# Shaping an antibody against the potassium binding protein Kbp

A largely polar protein surface is difficult to bind, because an antibody must replace the hydrogen bonds it takes away from water while finding some nonpolar area to bury. This site on Kbp, a potassium binding protein from Enterobacteriaceae, posed that problem. Its helix, strands and loops mixed amides and charged groups with a few hydrophobic side chains.

Target sequence: MGNIAGISSVDDQVKTTTPAAESQFYTVKSGDTLSAISKQVYGNANLYNKIFEANKPMLKSPEKIYPGQVLRIPEE

Starting antibody Fv: VH: QITLKESGPTLVKPTQTLTLTCTFSGFSLNNIEVAVSWIRQPPGKALEWLASIRRNDKKRYNPSLKSRLTVTKDTSKNQVVLTMTNMDPVDTATYYCARIYGTALDYWGQGTLVTVSS VL: DIQMTQSPSSLSTSVGDRVTITCRASQDIEKFLAWYQQKPGKAPKLLIYDATKLQSGVASRFSGSGSGTDFTFTISSLQPEDVATYFCQQNFGGSLTFGQGTKLEIK

This is the structural model for those sequences.
Amino acid sequence: MGNIAGISSVDDQVKTTTPAAESQFYTVKSGDTLSAISKQVYGNANLYNKIFEANKPMLKSPEKIYPGQVLRIPEE
Amino acid sequence: QITLKESGPTLVKPTQTLTLTCTFSGFSLNNIEVAVSWIRQPPGKALEWLASIRRNDKKRYNPSLKSRLTVTKDTSKNQVVLTMTNMDPVDTATYYCARIYGTALDYWGQGTLVTVSS
Amino acid sequence: DIQMTQSPSSLSTSVGDRVTITCRASQDIEKFLAWYQQKPGKAPKLLIYDATKLQSGVASRFSGSGSGTDFTFTISSLQPEDVATYFCQQNFGGSLTFGQGTKLEIK
């Protein structure tokens, strides 16, 4: 039912992963920093704060990330 | 197997617009850690990054060339297209497309020499 | 824009010698530095990423070290097939910049 309104007539909206509120996710690896993750997923290490803000309150500070945490990666 | 290949004109006259297509296989631009980039190299000179494109149509451009560059993608064809306006003889170079995975350019096309002359 | 300065611009040495090439960034780029090998008429080949990590399939005689602004690329024992130009490249911000290259020859 909802598919009909979104299909073909709004290709760029259909091409985003399911609704724009749904995010991509990244699992923290050993040795990662938020700036390294930001570089990998945005191509720019300086955007790390966008990841931090999107993952409050799980993340207490940008420096405190741990392997295995699943981070929401918002759109730039 | 991951491959990238550049195609387009090899000779362009000054002031004309260059359009190059990168056709790739073996990977998807839907992967959040992936980008496709354009890099050029004048004969005997250093590599110069031109542009990158990621999923979600996010684009980055070399600031010194930004006004002349457009990068687009067609995900259904596994293609990335570079357009560079107002070509000049100093733009003569080999043009590469390459994949960024994470933090580095891990696969490169063979390159295409574009000569800009009258 | 982040400037990358390589040293030396060229180097001629003997098979079996240790080769050291340096790269200096104009600002702190953490570990976002890669090293590439390029042979005449060929595309560059990735050797080292994240300053120190060896790319899959690359010989272990190649290594990288450093962080921040000063980086070093090392070939522990030069082989004949290592004759090439070597480039560093930063990938910290939204732009990529390359060093000017180091041409390595065997004397």
């Amino acid at each position: 039912m909802g598919n009909i309104a979104g299909i073909s007539s709004v290709d760029d909206q259909v091409k985003t992963t399911t609704p724009a509120a749904e995010s991509q996710f990244y699992t923290v690896k050993s040795g990662d920093t938020l700036s390294a993750i930001s570089k990998q997923v945005y191509g720019n290490a300086n955007l790390y704060n966008k990841i931090f803000e999107a993952n409050k309150p799980m993340l207490k500070s940008p420096e405190k990330i741990y392997p295995g945490q699943v981070l929401r990666i918002p759109e730039e | 197997q991951i491959t990238l290949k550049e195609s387009g004109p090899t000779l362009v006259k000054p002031t004309q617009t260059l359009t190059l297509t990168c056709t790739f296989s073996g990977f998807s631009l839907n992967n959040i850690e992936v980008a496709v980039s354009w890099i050029r190299q004048p004969p005997g000179k250093a590599l110069e990054w031109l542009a990158s494109i990621r999923r979600n149509d996010k684009k980055r451009y070399n600031p010194s060339l930004k006004s002349r560059l457009t990068v687009t993608k067609d995900t259904s064809k596994n293609q990335v297209v570079l357009t560079m306006t107002n070509m000049d003889p100093v733009d003569t170079a080999t043009y590469y497309c390459a994949r960024i995975y994470g933090t580095a350019l891990d696969y490169w096309g063979q390159g295409t020499l574009v000569t800009v002359s009258s | 824009d982040i400037q990358m300065t390589q040293s030396p611009s060229s180097l001629s040495t003997s098979v079996g010698d240790r080769v050291t090439i340096t790269c200096r960034a104009s600002q702190d780029i953490e570990k976002f530095l890669a090293w590439y090998q390029q042979k005449p008429g060929k595309a560059p080949k990735l050797l080292i990423y994240d300053a120190t990590k060896l790319q899959s399939g690359v010989a272990s005689r190649f290594s990288g070290s450093g962080s921040g602004t000063d980086f070093t690329f090392t070939i522990s024992s030069l082989q004949p097939e290592d004759v090439a130009t070597y480039f560093c490249q930063q990938n910290f911000g939204g732009s990529l910049t390359f060093g000017q290259g180091t041409k390595l020859e065997i004397k």

All structures and binding outcomes here were computed predictions, and none was measured in an experiment. Residues are numbered sequentially along each chain, not by an antibody scheme, and "heavy" or "light" marks those of the antibody. Each variant was made from the running best and compared with it, and its changes were carried forward only if computed binding went up.

## The binding loops of both chains

The first variant, light G94I in CDR-L3, left computed binding about level. It replaced a flexible glycine with a branched hydrophobic residue. Neither it nor the starting design could be placed reliably on Kbp, so there were no contacts to interpret.

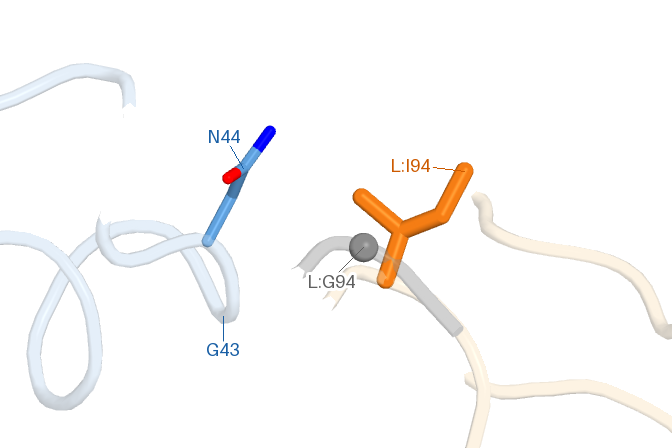
Light G94I is shown near target G43 and N44, with the old side chain in gray, the new one in orange and target residues in blue. Only one of the repeated predictions is pictured each time, with dashes for its possible hydrogen bonds; only those that persist from model to model count as bonds in the text.

With heavy R55H in CDR-H2, computed binding again stayed about the same. A long, positive side chain became a shorter, mostly neutral ring, but the antibody's position remained uncertain.

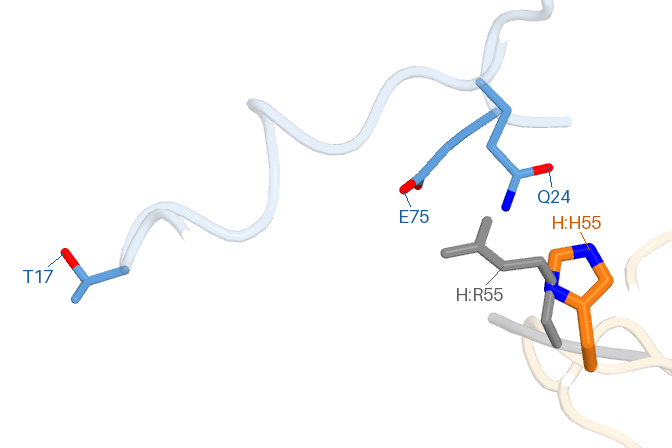
Heavy R55H is shown with target T17, Q24 and E75.

Heavy N56Y/light E30H sent computed binding down. This pair put aromatic rings into CDR-H2 and CDR-L1 and removed a negative charge. No dependable contacts were available to explain the loss, and the starting design remained the running best.

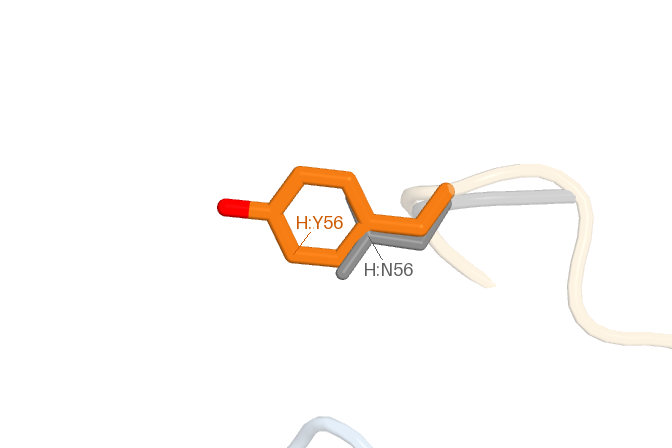
Heavy N56Y is shown with the old binder laid onto the new pose and no target residue close enough to draw.

Heavy E33Q in CDR-H1 raised computed binding and became the running best. The antibody now took a well-defined position, in which heavy Q33 lay against target Y26 and hydrogen-bonded to target Q40. Glutamine has nearly the shape of glutamate, but it is neutral and can donate hydrogen bonds as well as accept them. It probably cost less to bury here than a charged carboxylate.

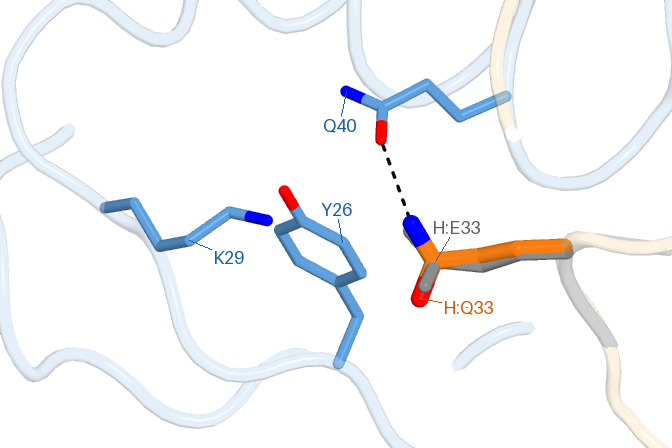
Heavy E33Q is shown with target Y26, K29 and Q40.

Heavy T103S/light G94T pushed computed binding up again, and both changes were kept. In CDR-H3, heavy residue 103 only grazed target K39 and Q40, whether threonine or serine. Light G94 had merely brushed target G43 and N44, whereas the threonine settled against N44. Heavy R60 also gained a hydrogen bond to the backbone of target G43. Closer contact with this target loop may explain the gain, although neither change was tested alone.

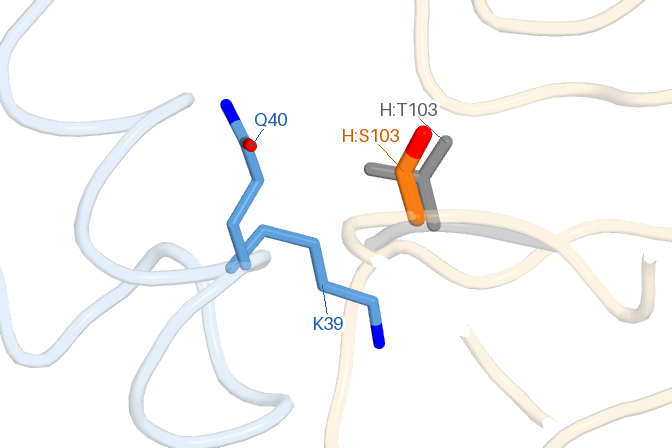
Heavy T103S is shown beside target K39 and Q40.

## The arginines of CDR-H2

After heavy R54L, computed binding went down. The arginine had hydrogen-bonded to the backbone of target Q40 and rested against target Y42, while the leucine variant had no reliable placement. A leucine side chain offers nonpolar surface but no hydrogen bond donor, which suggests that the polar tip of arginine helped to locate the antibody.

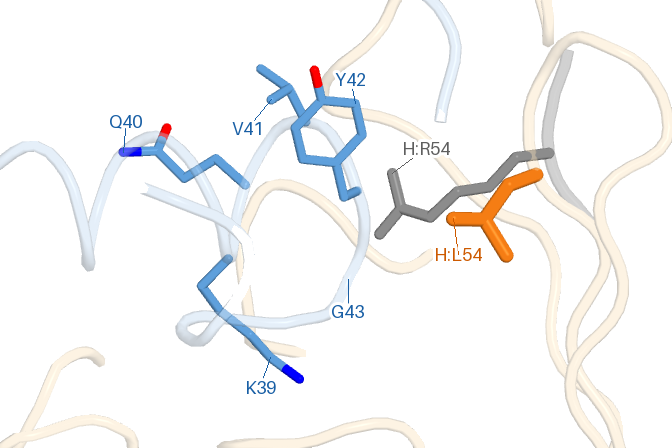
Heavy R54L is shown laid onto the earlier design's pose, with target K39, Q40, V41, Y42 and G43.

Heavy R55H/R60K made computed binding fall steeply. Heavy R55 had lain against target Q24 and formed a salt bridge with target E75. Heavy R60 had paired with target E76 while hydrogen-bonding to the backbone of target Y42 and G43. With both replaced, the complex became uncertain. Histidine largely gives up the charge, and lysine lacks the broad, flat group that lets arginine engage several partners. Heavy R55H had made little difference earlier, but in a design with no settled position, so the loss could not be assigned to heavy R60K alone.

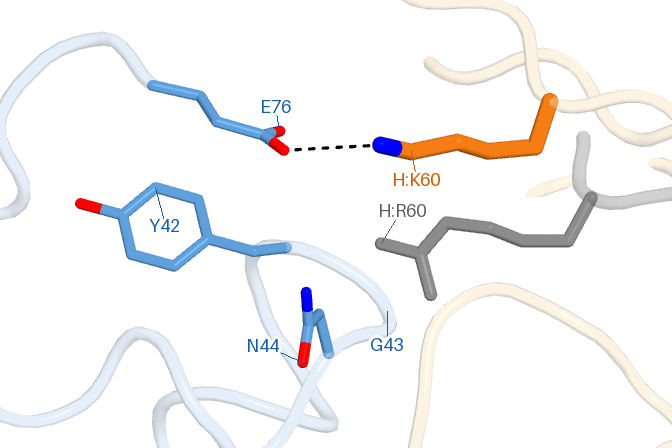
Heavy R60K is shown with target Y42, G43, N44 and E76.

## Across the heavy-chain face

Heavy I32F in CDR-H1 took computed binding up and joined the running best. Both side chains sat against target Q24, V41 and I73, a partly hydrophobic patch that the larger ring probably covered more fully. Contacts also appeared elsewhere, between heavy R54 and target G43 and between light F32 and target S35, consistent with a snugger overall fit.

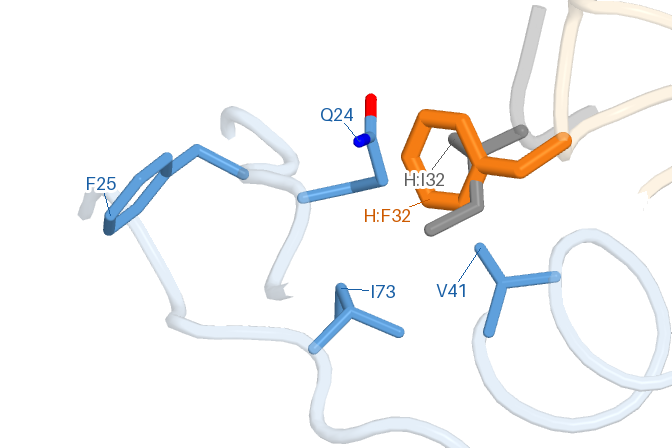
Heavy I32F is shown with target Q24, F25, V41 and I73.

With heavy F32H/Y101I, computed binding dropped sharply. The smaller, more polar histidine still met target Q24 and V41 but lost I73. In CDR-H3, heavy Y101 had leaned on target Q40, whereas isoleucine found no consistent partner. Heavy Q33 lost its contact with target Y26 and exchanged its backbone hydrogen bond to target Q40 for a side-chain one, and heavy R54 parted from target G43. Both changed positions lost packing, so either could have contributed.

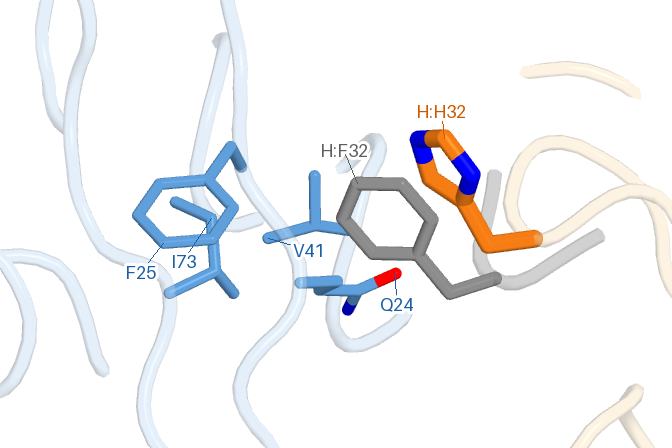
Heavy F32H is shown with target Q24, F25, V41 and I73.

Heavy K58Q in CDR-H2 lowered computed binding. Lysine had lain along target E76 and formed a salt bridge with it, while glutamine made only a hydrogen bond to the same residue. A neutral donor was apparently a poor substitute for a positive charge beside the target's acidic tail.

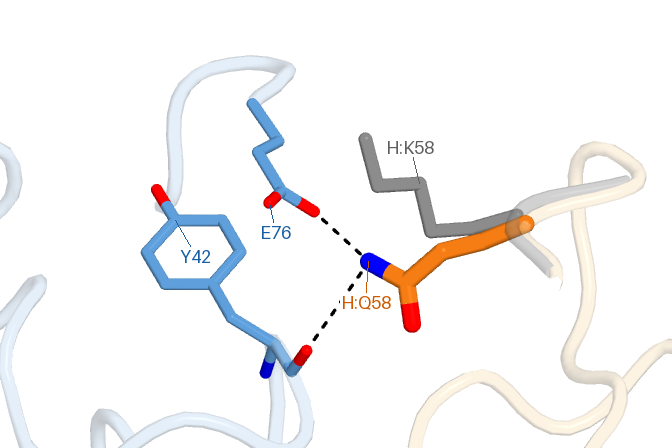
Heavy K58Q is shown with target Y42 and E76.

When heavy Y101L was tried, computed binding also went down. Like isoleucine before it, leucine failed to keep the tyrosine's contact with target Q40. Heavy Q33 again lost both its contact with target Y26 and its backbone hydrogen bond to target Q40, this time with heavy F32 intact. The tyrosine therefore seemed to support the neighboring loop as well as touching Kbp itself.

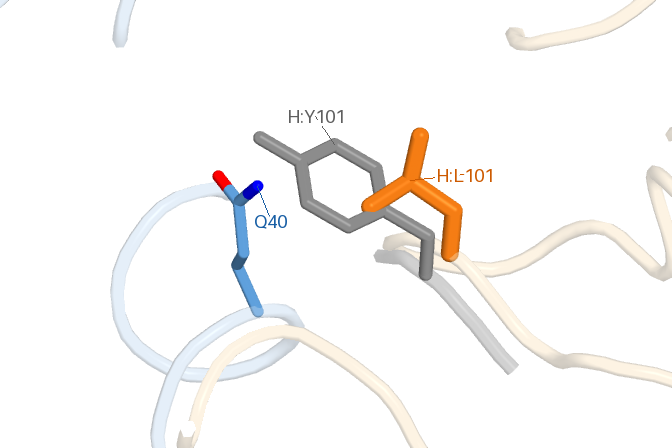
Heavy Y101L is shown beside target Q40.

## Around the target's helix

Light F32W in CDR-L1 drove computed binding far down. Phenylalanine had fitted against target S35, A36, K39 and A45, and tryptophan kept all but S35. The effects reached the other chain, where heavy R54 lost its hydrogen bond to the backbone of target Q40. Heavy Q33 left target Y26 and bonded to target Q40 through its side chain instead of its backbone. New contacts of heavy F32 with target Y26 and heavy N56 with target E75 did not compensate. The bulkier ring may have nudged the antibody out of register.

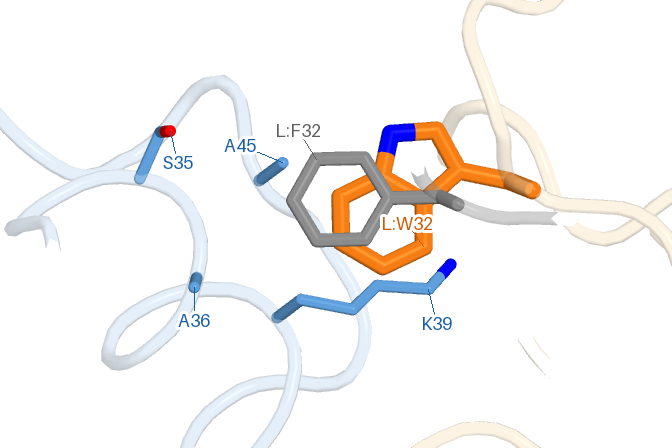
Light F32W is shown with target S35, A36, K39 and A45.

Light N91Q/F92W, which enlarged two neighbors in CDR-L3, caused a large fall in computed binding. Light Q91 kept the packing and backbone hydrogen bond to target K39, but not the side-chain bond that asparagine had made. Light F92 had touched target A45 and N46 and formed a backbone-to-backbone hydrogen bond with A45. Tryptophan kept target N46 but lost A45, its backbone bonding to target K39 instead. Heavy R54 also lost contact with target G43. This network seemed sensitive to size, though the two changes were not separated.

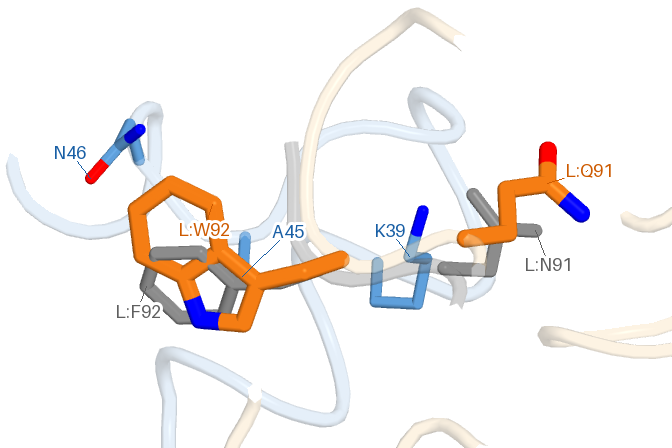
Light N91Q/F92W is shown with target K39, A45 and N46.

For heavy Q33Y/light F32L, computed binding went down a long way. The tyrosine still touched target Q40, but lost the backbone hydrogen bond to it and the contact with target Y26. Of the phenylalanine's partners, leucine retained only target K39. The antibody shifted, breaking the bond from heavy R60 to the backbone of target G43 and separating heavy Y101 from target Q40. Either change could have started that movement.

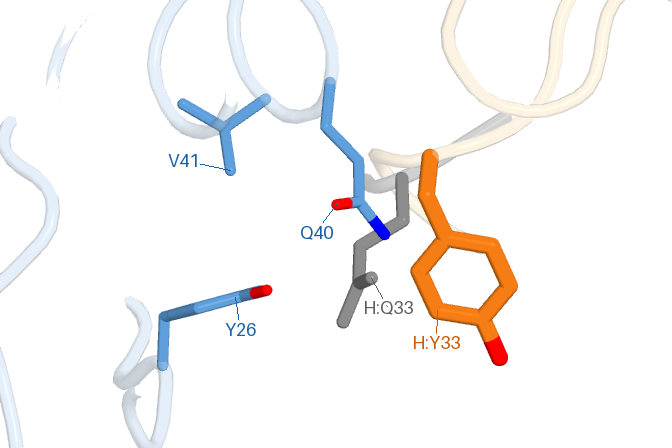
Heavy Q33Y is shown with target Y26, Q40 and V41.

Light F32M moved computed binding up and was carried forward. Methionine met target S35, A36, K39 and A45, just as phenylalanine had, while light F92 lost its contact with target N46. The contacts alone did not explain the gain. A flexible, unbranched chain may have followed the helix surface better than a rigid ring or a branched leucine.

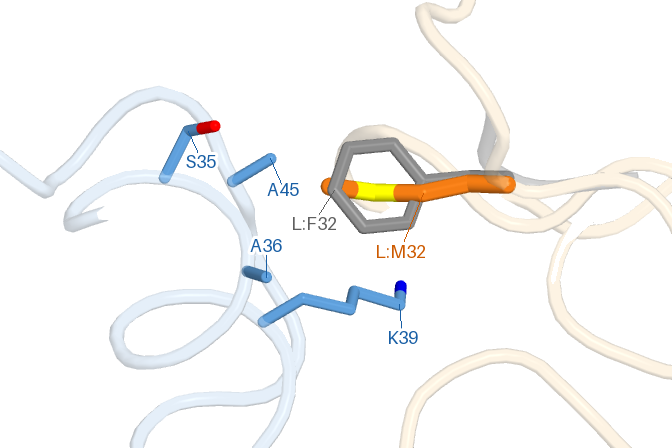
Light F32M is shown with target S35, A36, K39 and A45, with the old binder laid onto the new pose.

Heavy Q33K brought computed binding down sharply. Lysine kept the packing and backbone hydrogen bond to target Q40, but left target Y26 and placed its positive charge near target K29. Heavy F32 lost target I73, heavy Y101 lost target Q40, and heavy R55 lost the salt bridge it by then made with target E22. Repulsion was a likely contributor. Yet glutamate had also done worse than glutamine here, suggesting that the position suited a neutral amide better than either charge.

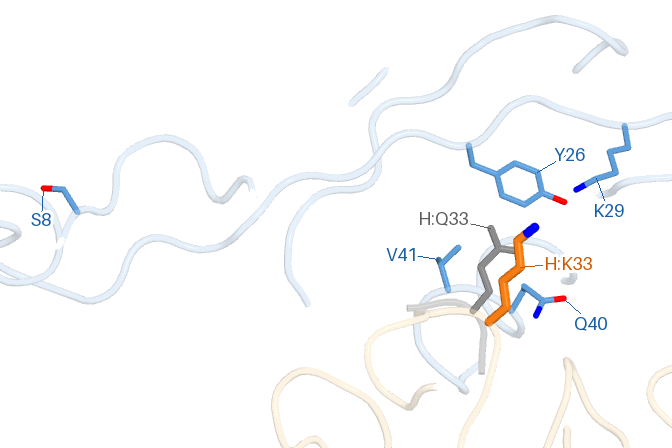
Heavy Q33K is shown with target S8, Y26, K29, Q40 and V41.

## The whole interface

The best design overall carried heavy I32F/E33Q/T103S and light F32M/G94T. Its computed binding was far above that of the start, and its interface was predicted with confidence.

Final sequence: VH: QITLKESGPTLVKPTQTLTLTCTFSGFSLNNFQVAVSWIRQPPGKALEWLASIRRNDKKRYNPSLKSRLTVTKDTSKNQVVLTMTNMDPVDTATYYCARIYGSALDYWGQGTLVTVSS VL: DIQMTQSPSSLSTSVGDRVTITCRASQDIEKMLAWYQQKPGKAPKLLIYDATKLQSGVASRFSGSGSGTDFTFTISSLQPEDVATYFCQQNFGTSLTFGQGTKLEIK

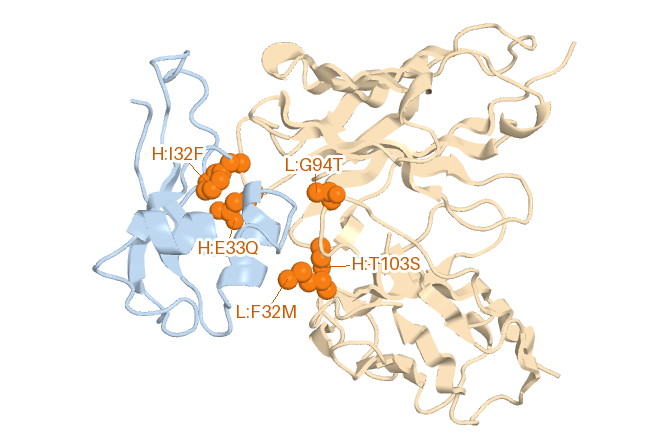
The final complex is shown with the target in pale blue, the binder in pale orange and the side chains that differ from the start as orange spheres.

The predictions favored an interface centered on target K39 and Q40. Light N91 and G93 hydrogen-bonded to the lysine, while heavy Q33, R54 and G102 bonded to the glutamine, with backbone groups doing much of the work. Around this center, they preferred a neutral amide at heavy 33, phenylalanine at heavy 32 over target V41 and I73, tyrosine at heavy 101, and flexible methionine at light 32. Serine at heavy 103 and threonine at light 94 were favored as a pair. In CDR-H2, the preference was for long, positive side chains, with heavy R54 and R60 reaching the target's backbone and heavy R55, K58 and R60 meeting its glutamates.

The predictions argued against a charge at heavy 33, aliphatic replacements at heavy 101, tryptophan at light 32, and neutralizing heavy 54 or 58. Replacing heavy R55 and R60 together, or enlarging light N91 and F92 together, was also costly. In these models, added bulk helped over the hydrophobic patch, but was disfavored where it disturbed the hydrogen bonds around the helix.